# Shaping a minibinder against a SpoIIAA-like protein

The surface covered by the binder lay toward the C-terminal end of a SpoIIAA-like protein from Thermomonas, where helices and the neighbouring strands presented a mixture of hydrophobic and charged side chains. The binder, a helical protein of 94 residues, met it with its first and third helices. All structures here were modelled, so every effect on binding is a prediction rather than a measurement.

Target sequence: MRAWNEQGDRYRLLFEFQPPLLSVRLQGQVGPEENLAVTTEYWRKIARAVTEAGAAQLLVLDEMPGEVMTDAELERFFDSLAGLGLENVQIAYVEARVDQIPRIEYAQVLAQERGYRVRTFGTEAEAMLWLRYGQV

Starting binder sequence: SPDEDENRELIMRFLLALLQNSRGYSYGNPDAAESREQILALYDSLVDAEDDGQFPLPPEDRALFAEVVDSYERKREGFDADFARRAAARRRRQ

This is the structural model for those sequences.
């Protein structure tokens, strides 16, 4: 069982690893003009943490509201993550704020088209049950 | 063990209900209300199994189930109130 954090300019990532599950809590606030760059930066850190830990499951607790990315921005985002290991991991993404869910679920659809095993939940409890008992 | 098999079956049925309901969080999907009813019925079945002395869900999973049920009840109450408010507004205009 390990816990650590990584810091960005306006965000932080709170990691907890209890094999085979890596959990990350996303905290902070990112302006619209830097959204793609910052989001890409911390997701690359998450991918590195998954690979270094050897995680089979990832729980993402999103407490950082974001802006809607354009289709072109999302393509660039997913291109930047390709081959970093997230394609081999069961991913549960938690977004409790109702106004943020459409943004996350649109990205989820695009990720699923690229072969990611990802689902979005409104509570951590639902995500945890899916990670423990869901068939993937 | 037969008790472990029954508990696993109840857990799997709960997970199916969660998967069916996941789409309801996104868009206020009417099918979400039906899925909430399935989740509540499954939760009642788990409580009944525990009362009958069958293998109970691990305590941490029981707590997760209770949190999910509580969340869905709060969402249903908010939805019902909003629907009633809109219906009353329509009647006043007619």

Every swap was made in the binder, and all residues named from position 95 upward belong to the target. Each design was built on and compared with the parent sequence, meaning the best one up to that point.

## L18F, N21G and F65K

Binder L18 grazed target E126, N21 had no steady partner, and F65 rested on L129. With these swaps, predicted affinity was far lower, and no reliable pose emerged. A lysine facing leucine would be a poor chemical match, although the other swaps could also have been responsible.

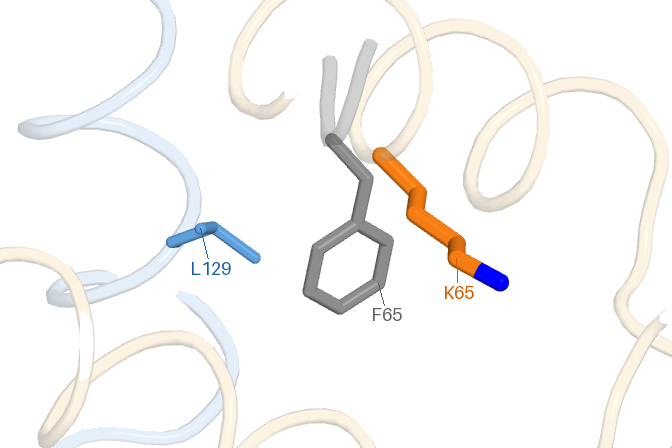
F65K beside target L129, with the old side chain in gray, the new one in orange and target residues in blue. Each close-up shows one of several predicted models, with close polar atoms joined by dashes; a bond that most other predictions lack is treated as absent in the text.

## L19F and D61Y

L19 lay against target R119, while D61 formed a salt bridge with R132 and a hydrogen bond to Y133. The calculation strongly disfavored this pair and could not place the binder with confidence. Tyrosine cannot keep that salt bridge, a plausible cost that could not be separated from the added bulk at 19.

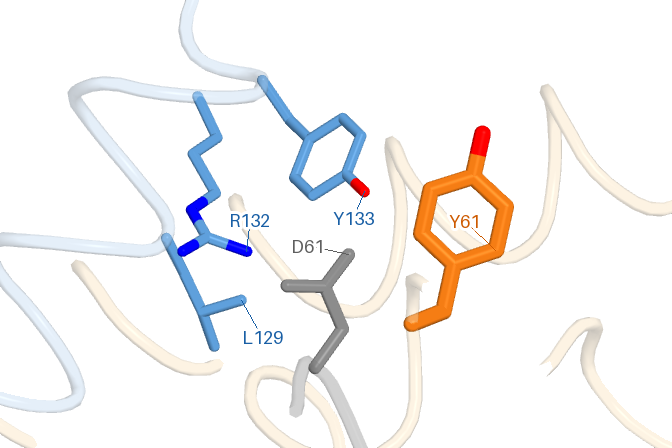
D61Y laid onto the earlier design's pose, near target L129, R132 and Y133.

## Y25V

Y25, in the first helix, made no lasting contact with the target. Replacing it left predicted affinity essentially unchanged, and the parent sequence was kept. Valine found no partner either, though the pose shifted and binder L19 met F121. The aromatic ring appeared dispensable.

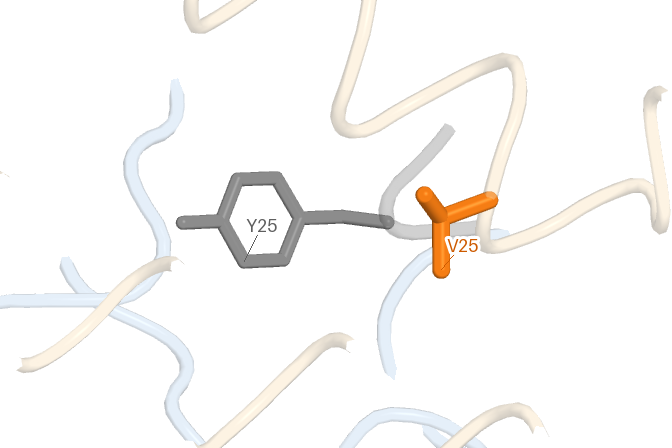
Y25V, with the old binder laid onto the new pose and no target residue close enough to draw.

## L15W and D61Y

L15 sat on target L129, and D61 again started from its polar links to R132 and Y133. The modelled interaction became much weaker, with no dependable pose. Tryptophan may have been too large for its place, but the loss of the aspartate could equally have accounted for the result.

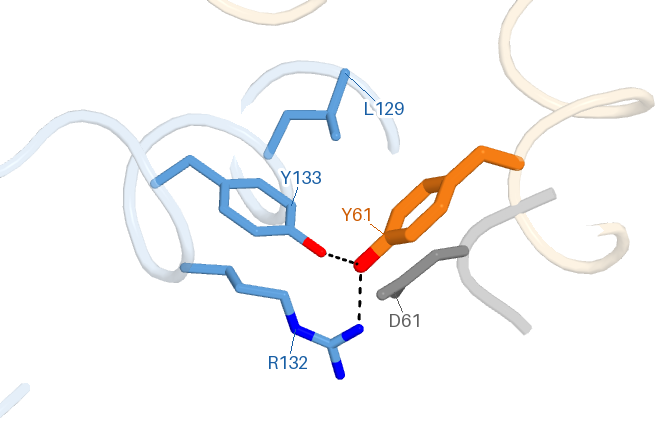
D61Y with target L129, R132 and Y133.

## N7L, R8A and D52Q

None of the original residues, N7 and R8 in the first helix or D52 in the second, touched the target consistently. This design was predicted to bind more tightly and became the parent sequence. A8 settled against Y133, while L7 and Q52 had no steady contacts. Elsewhere, binder L19 reached F121 and L64 reached R132. A small methyl group may have let the helix approach the tyrosine more closely, though no swap was tested alone.

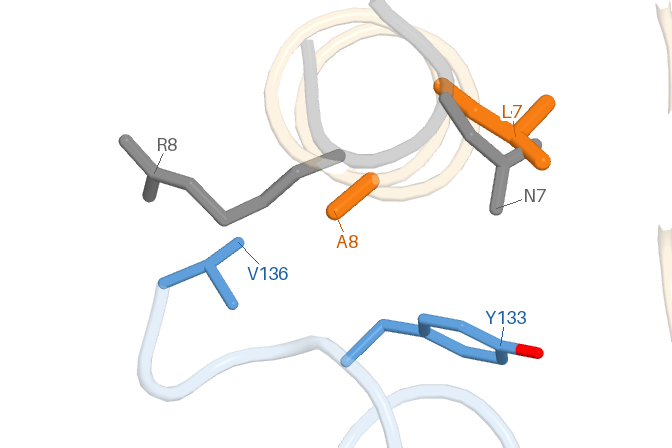
R8A and N7L near target Y133 and V136, with the old binder laid onto the new pose.

## L16D and V68A

L16 only brushed target R119, and V68 was packed against A125 and E126. Together the swaps were predicted to boost binding, and both were carried forward. D16 formed a salt bridge with R119, whereas A68 made only glancing contact with its neighbours. Binder L7 now lay on Y133 and S26 hydrogen-bonded to the V98 backbone, while L19 left F121. The new charge pair was an attractive explanation, but the smaller residue at 68 may also have helped the binder seat itself.

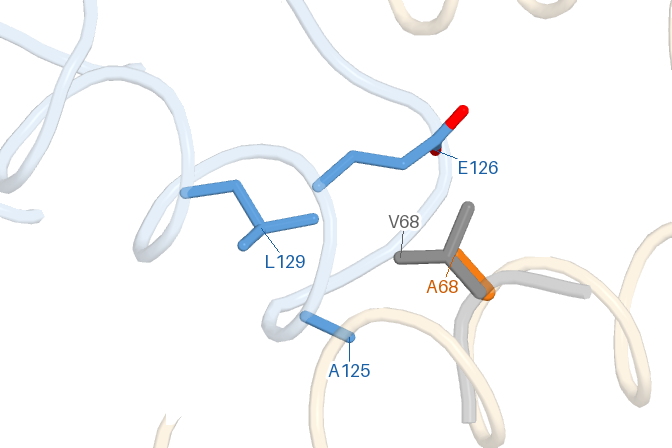
V68A opposite target A125, E126 and L129.

## S26R

Binder S26 nestled against target V98 and hydrogen-bonded to its backbone. Predicted affinity was lower with arginine. The new side chain bonded to the backbone of D99 and leaned on P102, while binder Y27 lost its own packing against that proline. The long arginine probably crowded a spot better suited to a small residue.

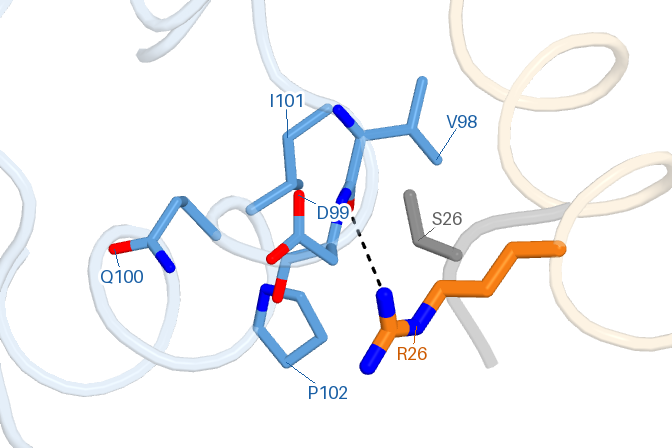
S26R alongside the target stretch from V98 to P102.

## A8Y, F65W and K75Q

A8 was by now in light contact with target Y133, Q135 and V136, F65 lay on L129, and K75 skimmed G122. The design was predicted to bind much more weakly. Y8 packed against Y133 and W65 stayed on L129, but binder L7 lost Y133, and Q75 only grazed V98. The larger rings may have disturbed the fit, although the retained contacts did little to explain so large a drop.

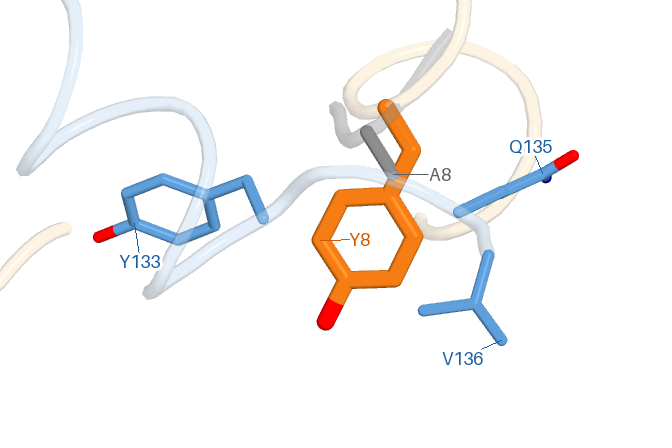
A8Y near target Y133, Q135 and V136.

## I11Q and F65N

I11 and F65 supplied hydrophobic contacts to target Y133 and L129, respectively. The calculation disfavored their polar replacements. Q11 still reached Y133, but N65 hardly met L129, and binder L7 and L57 both came away from Y133. L19 regained F121. Amides were probably a poor cover for this largely nonpolar patch.

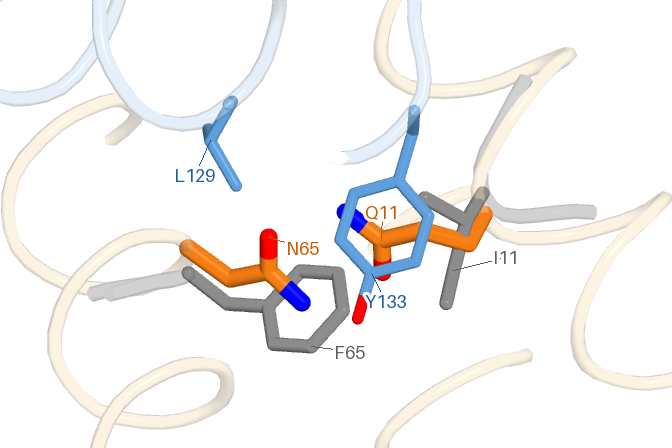
I11Q and F65N by target L129 and Y133, with the old binder laid onto the new pose.

## S26N and L64A

S26 held the backbone of target V98, and L64 spanned A125, M128, L129 and R132. With both replaced, the modelled interaction got weaker. N26 moved onto P102 without the hydrogen bond, and A64 kept only A125 and L129. Binder K75 picked up V98, while L57 lost Y133. Alanine seemed too short to fill the leucine's place, though the larger residue at 26 may have contributed.

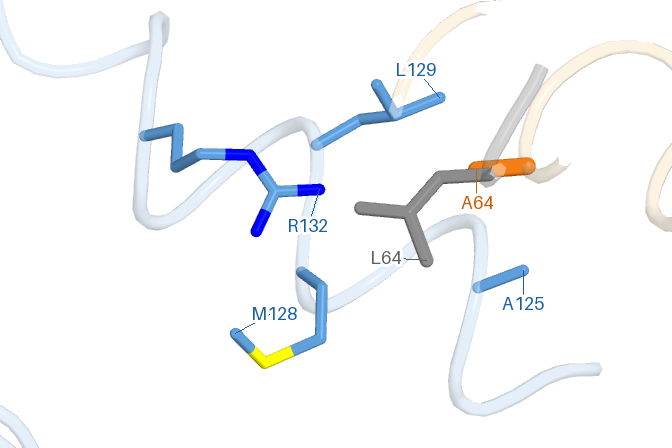
L64A facing target A125, M128, L129 and R132.

## S26R, L64I and A68L

These swaps altered S26 beside target V98, L64 in its seat between A125 and R132, and A68, which lightly touched A125 and E126. They were predicted to diminish binding sharply, and no convincing pose was found. S26R had already been unfavorable alone. Branching near the backbone at 64 or extra volume at 68 may have compounded the problem.

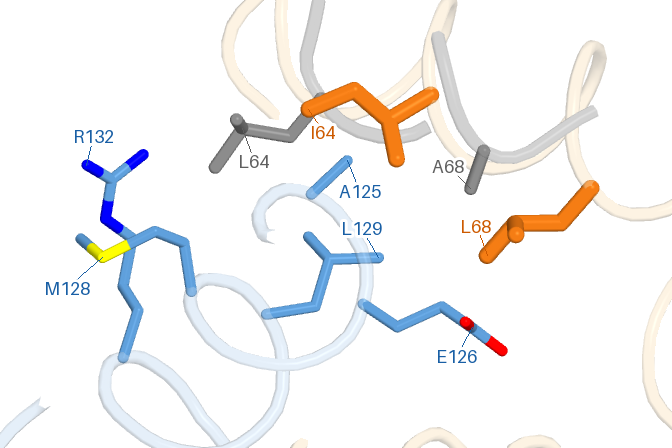
L64I and A68L with target A125, E126, M128, L129 and R132.

## M12Q, L18I and Y27G

M12 lay across target R119 and W130, L18 rested on E126, and Y27 covered P102 while hydrogen-bonding to E105. Predicted affinity fell. I18 preserved the E126 contact, but Q12 merely brushed its surroundings and G27 had no steady partner. The hydrogen bond from binder S26 to V98 also disappeared. Lost packing at 12 and 27 was a likely cause, and glycine may have loosened the helix as well.

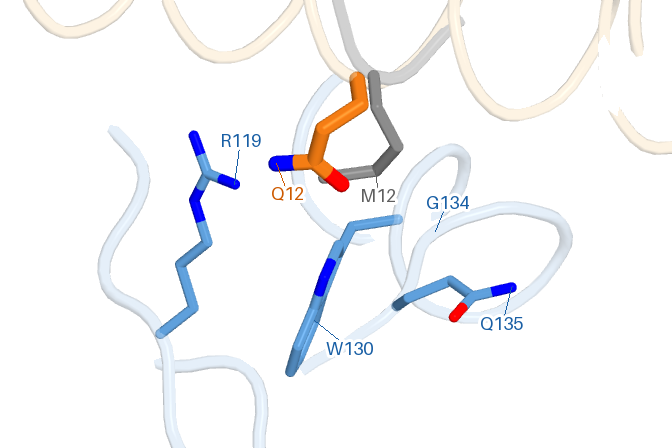
M12Q among target R119, W130, G134 and Q135.

## L15F, R23D and D61Y

L15 was surrounded by target F121, E126, L129 and W130. R23 was salt-bridged to E105, and D61 to R132. This combination was heavily disfavored by the calculation and yielded no trustworthy pose. It removed both charge pairs, would have set an acid against E105, and enlarged an enclosed side chain. Every design containing D61Y had fared this way, but always with other swaps present.

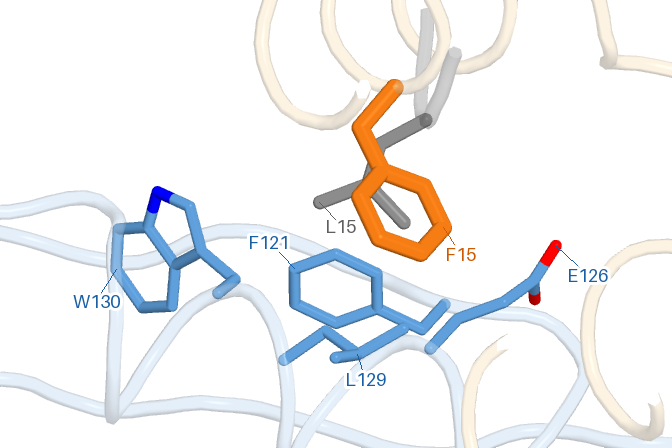
L15F amid target F121, E126, L129 and W130.

## S22R

S22 made only marginal contact with target V98 and I101. Arginine here was predicted to bind more tightly, and this design became the parent sequence. R22 stretched across G122 and formed a salt bridge with E126. Since the swap stood alone, the gain belonged to it, probably because a long, positive side chain could reach surface that serine had left unused.

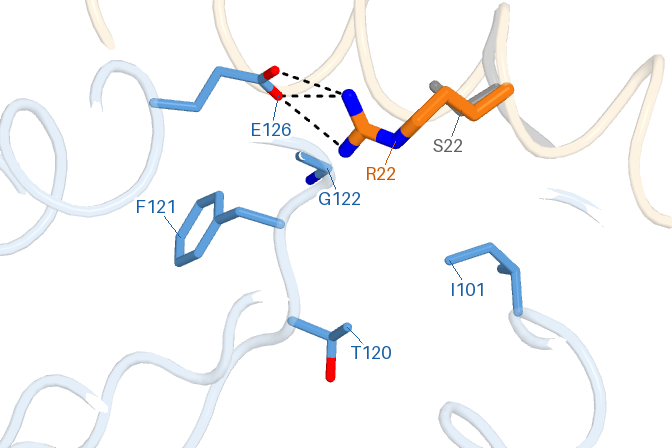
S22R with target I101, T120, F121, G122 and E126.

## D5H and L64Q

D5 had no regular target contact, whereas L64 still covered A125, M128, L129 and R132. The pair was predicted to diminish binding. H5 remained unengaged, Q64 lost R132 while keeping the rest, and binder L57 slipped off Y133. Position 64 was the likelier source of the loss, since its mostly nonpolar seat should suit leucine better than glutamine.

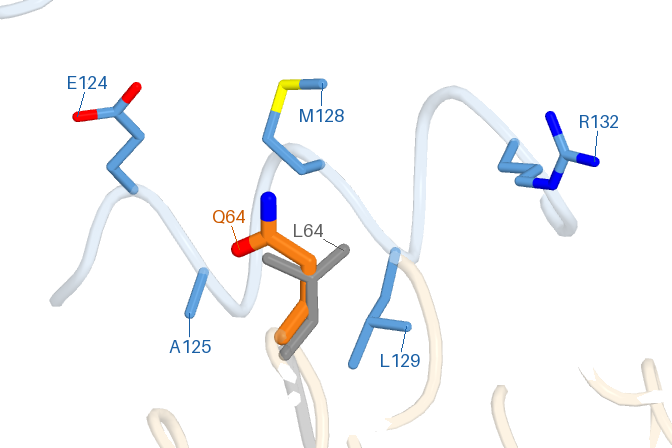
L64Q against target E124, A125, M128, L129 and R132.

## D5Q, D16E and F79W

D5 was free of steady contacts, D16 paired with target R119, and F79 lay on V98. The modelled interaction was about as strong as before, so the swaps were not retained. Q5 stayed unengaged, E16 kept the salt bridge and W79 stayed on V98, although binder M12 lost a contact with G134. Either acid at 16 and either ring at 79 appeared acceptable.

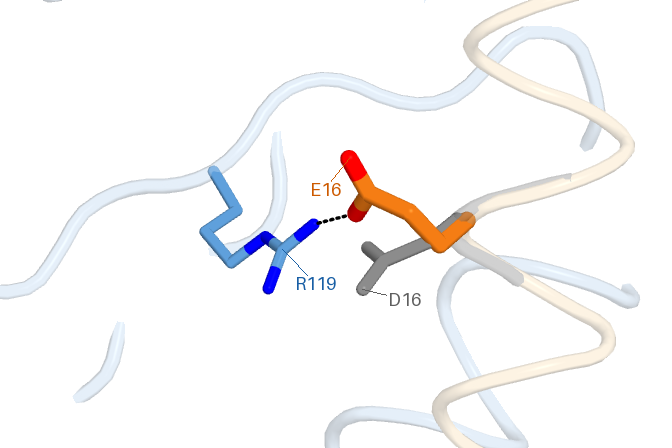
D16E next to target R119.

## I11V, S26A and F65L

I11 rested on target Y133, S26 touched V98 and I101 while bonding to the V98 backbone, and F65 lay on L129. Predicted affinity was higher, and these swaps entered the parent sequence. V11 contacted both L129 and Y133, A26 packed against I101, and L65 stayed on L129. Smaller nonpolar side chains may have allowed a snugger fit.

The gain came despite losing the serine's hydrogen bond, the salt bridge from R22 to E126, and the contacts of binder M12 with G134 and L57 with Y133. Small size therefore seemed to matter more at 26 than hydrogen bonding.

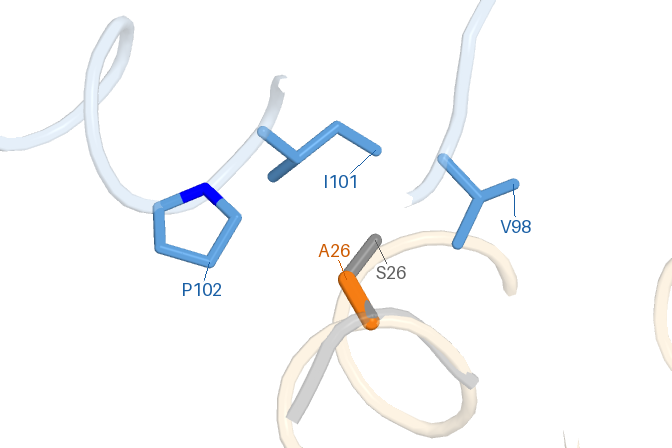
S26A near target V98, I101 and P102.

## V11I and V69L

V11 touched target L129 and Y133, while V69 had no consistent partner. Predicted affinity hardly moved, and the parent sequence stayed as it was. I11 retained only Y133, and L69 made no steady contact. Restoring isoleucine at little apparent cost suggested that the preceding gain owed more to positions 26 or 65.

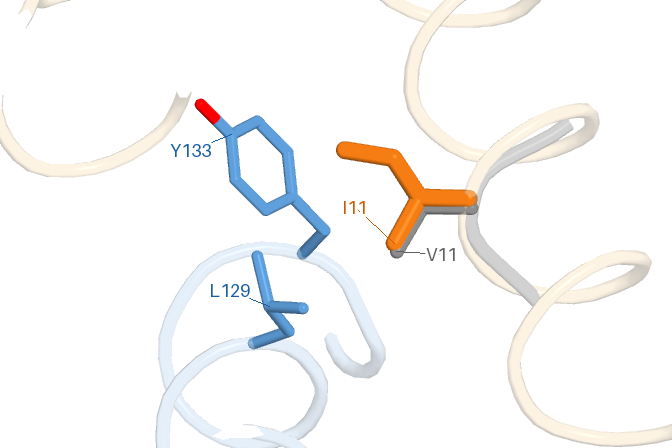
V11I beside target L129 and Y133.

## The resulting binder

The best design carried N7L, R8A, I11V, L16D, S22R, S26A, D52Q, F65L and V68A. It was predicted to bind far more tightly than the starting binder, and its interface was modelled with confidence.

Final binder sequence: SPDEDELAELVMRFLDALLQNRRGYAYGNPDAAESREQILALYDSLVDAEDQGQFPLPPEDRALLAEAVDSYERKREGFDADFARRAAARRRRQ

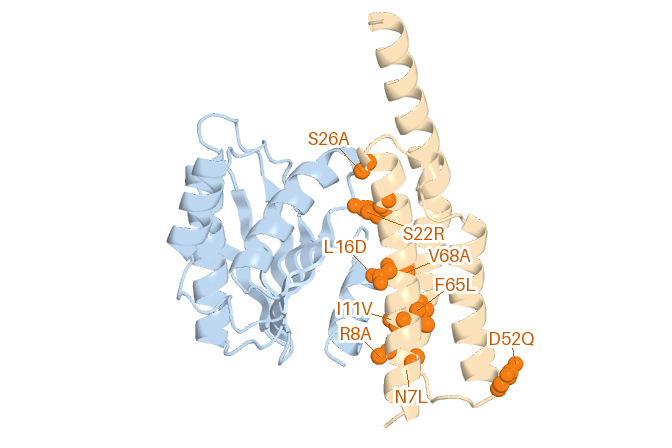
The whole final complex, with the target in pale blue, the binder in pale orange and side chains that differ from the start as orange spheres.

## What this target wants from a binder

The predictions favored modestly sized nonpolar side chains over the target helix running from A125 to Y133. Binder L7, A8 and V11 covered Y133, M12 and L15 met W130, and L15, L64 and L65 gathered around L129. Leucine suited 64 and 65, while 11 accepted valine or isoleucine. At the other end of the site, the preferred design placed a small residue at 26 against I101, tyrosine at 27 on P102, and an aromatic ring at 79 on V98.

Around this core, the calculation favored designs that kept D61 paired with target R132 and Y133, and R23 with E105. An acid at 16 was part of a predicted gain, though its bridge to R119 was not a steady feature of the final model. Arginine at 22 had the clearest individual support, and it ended up against I101 and G122 with a hydrogen bond to the E95 backbone.

The predictions argued against arginine at 26 and, less directly because the swaps came in groups, against polar residues at 11, 12, 64 or 65, shortening 64, stripping the ring from 27, adding bulk at 8, 15, 65 or 68, and giving up the charges at 23 and 61.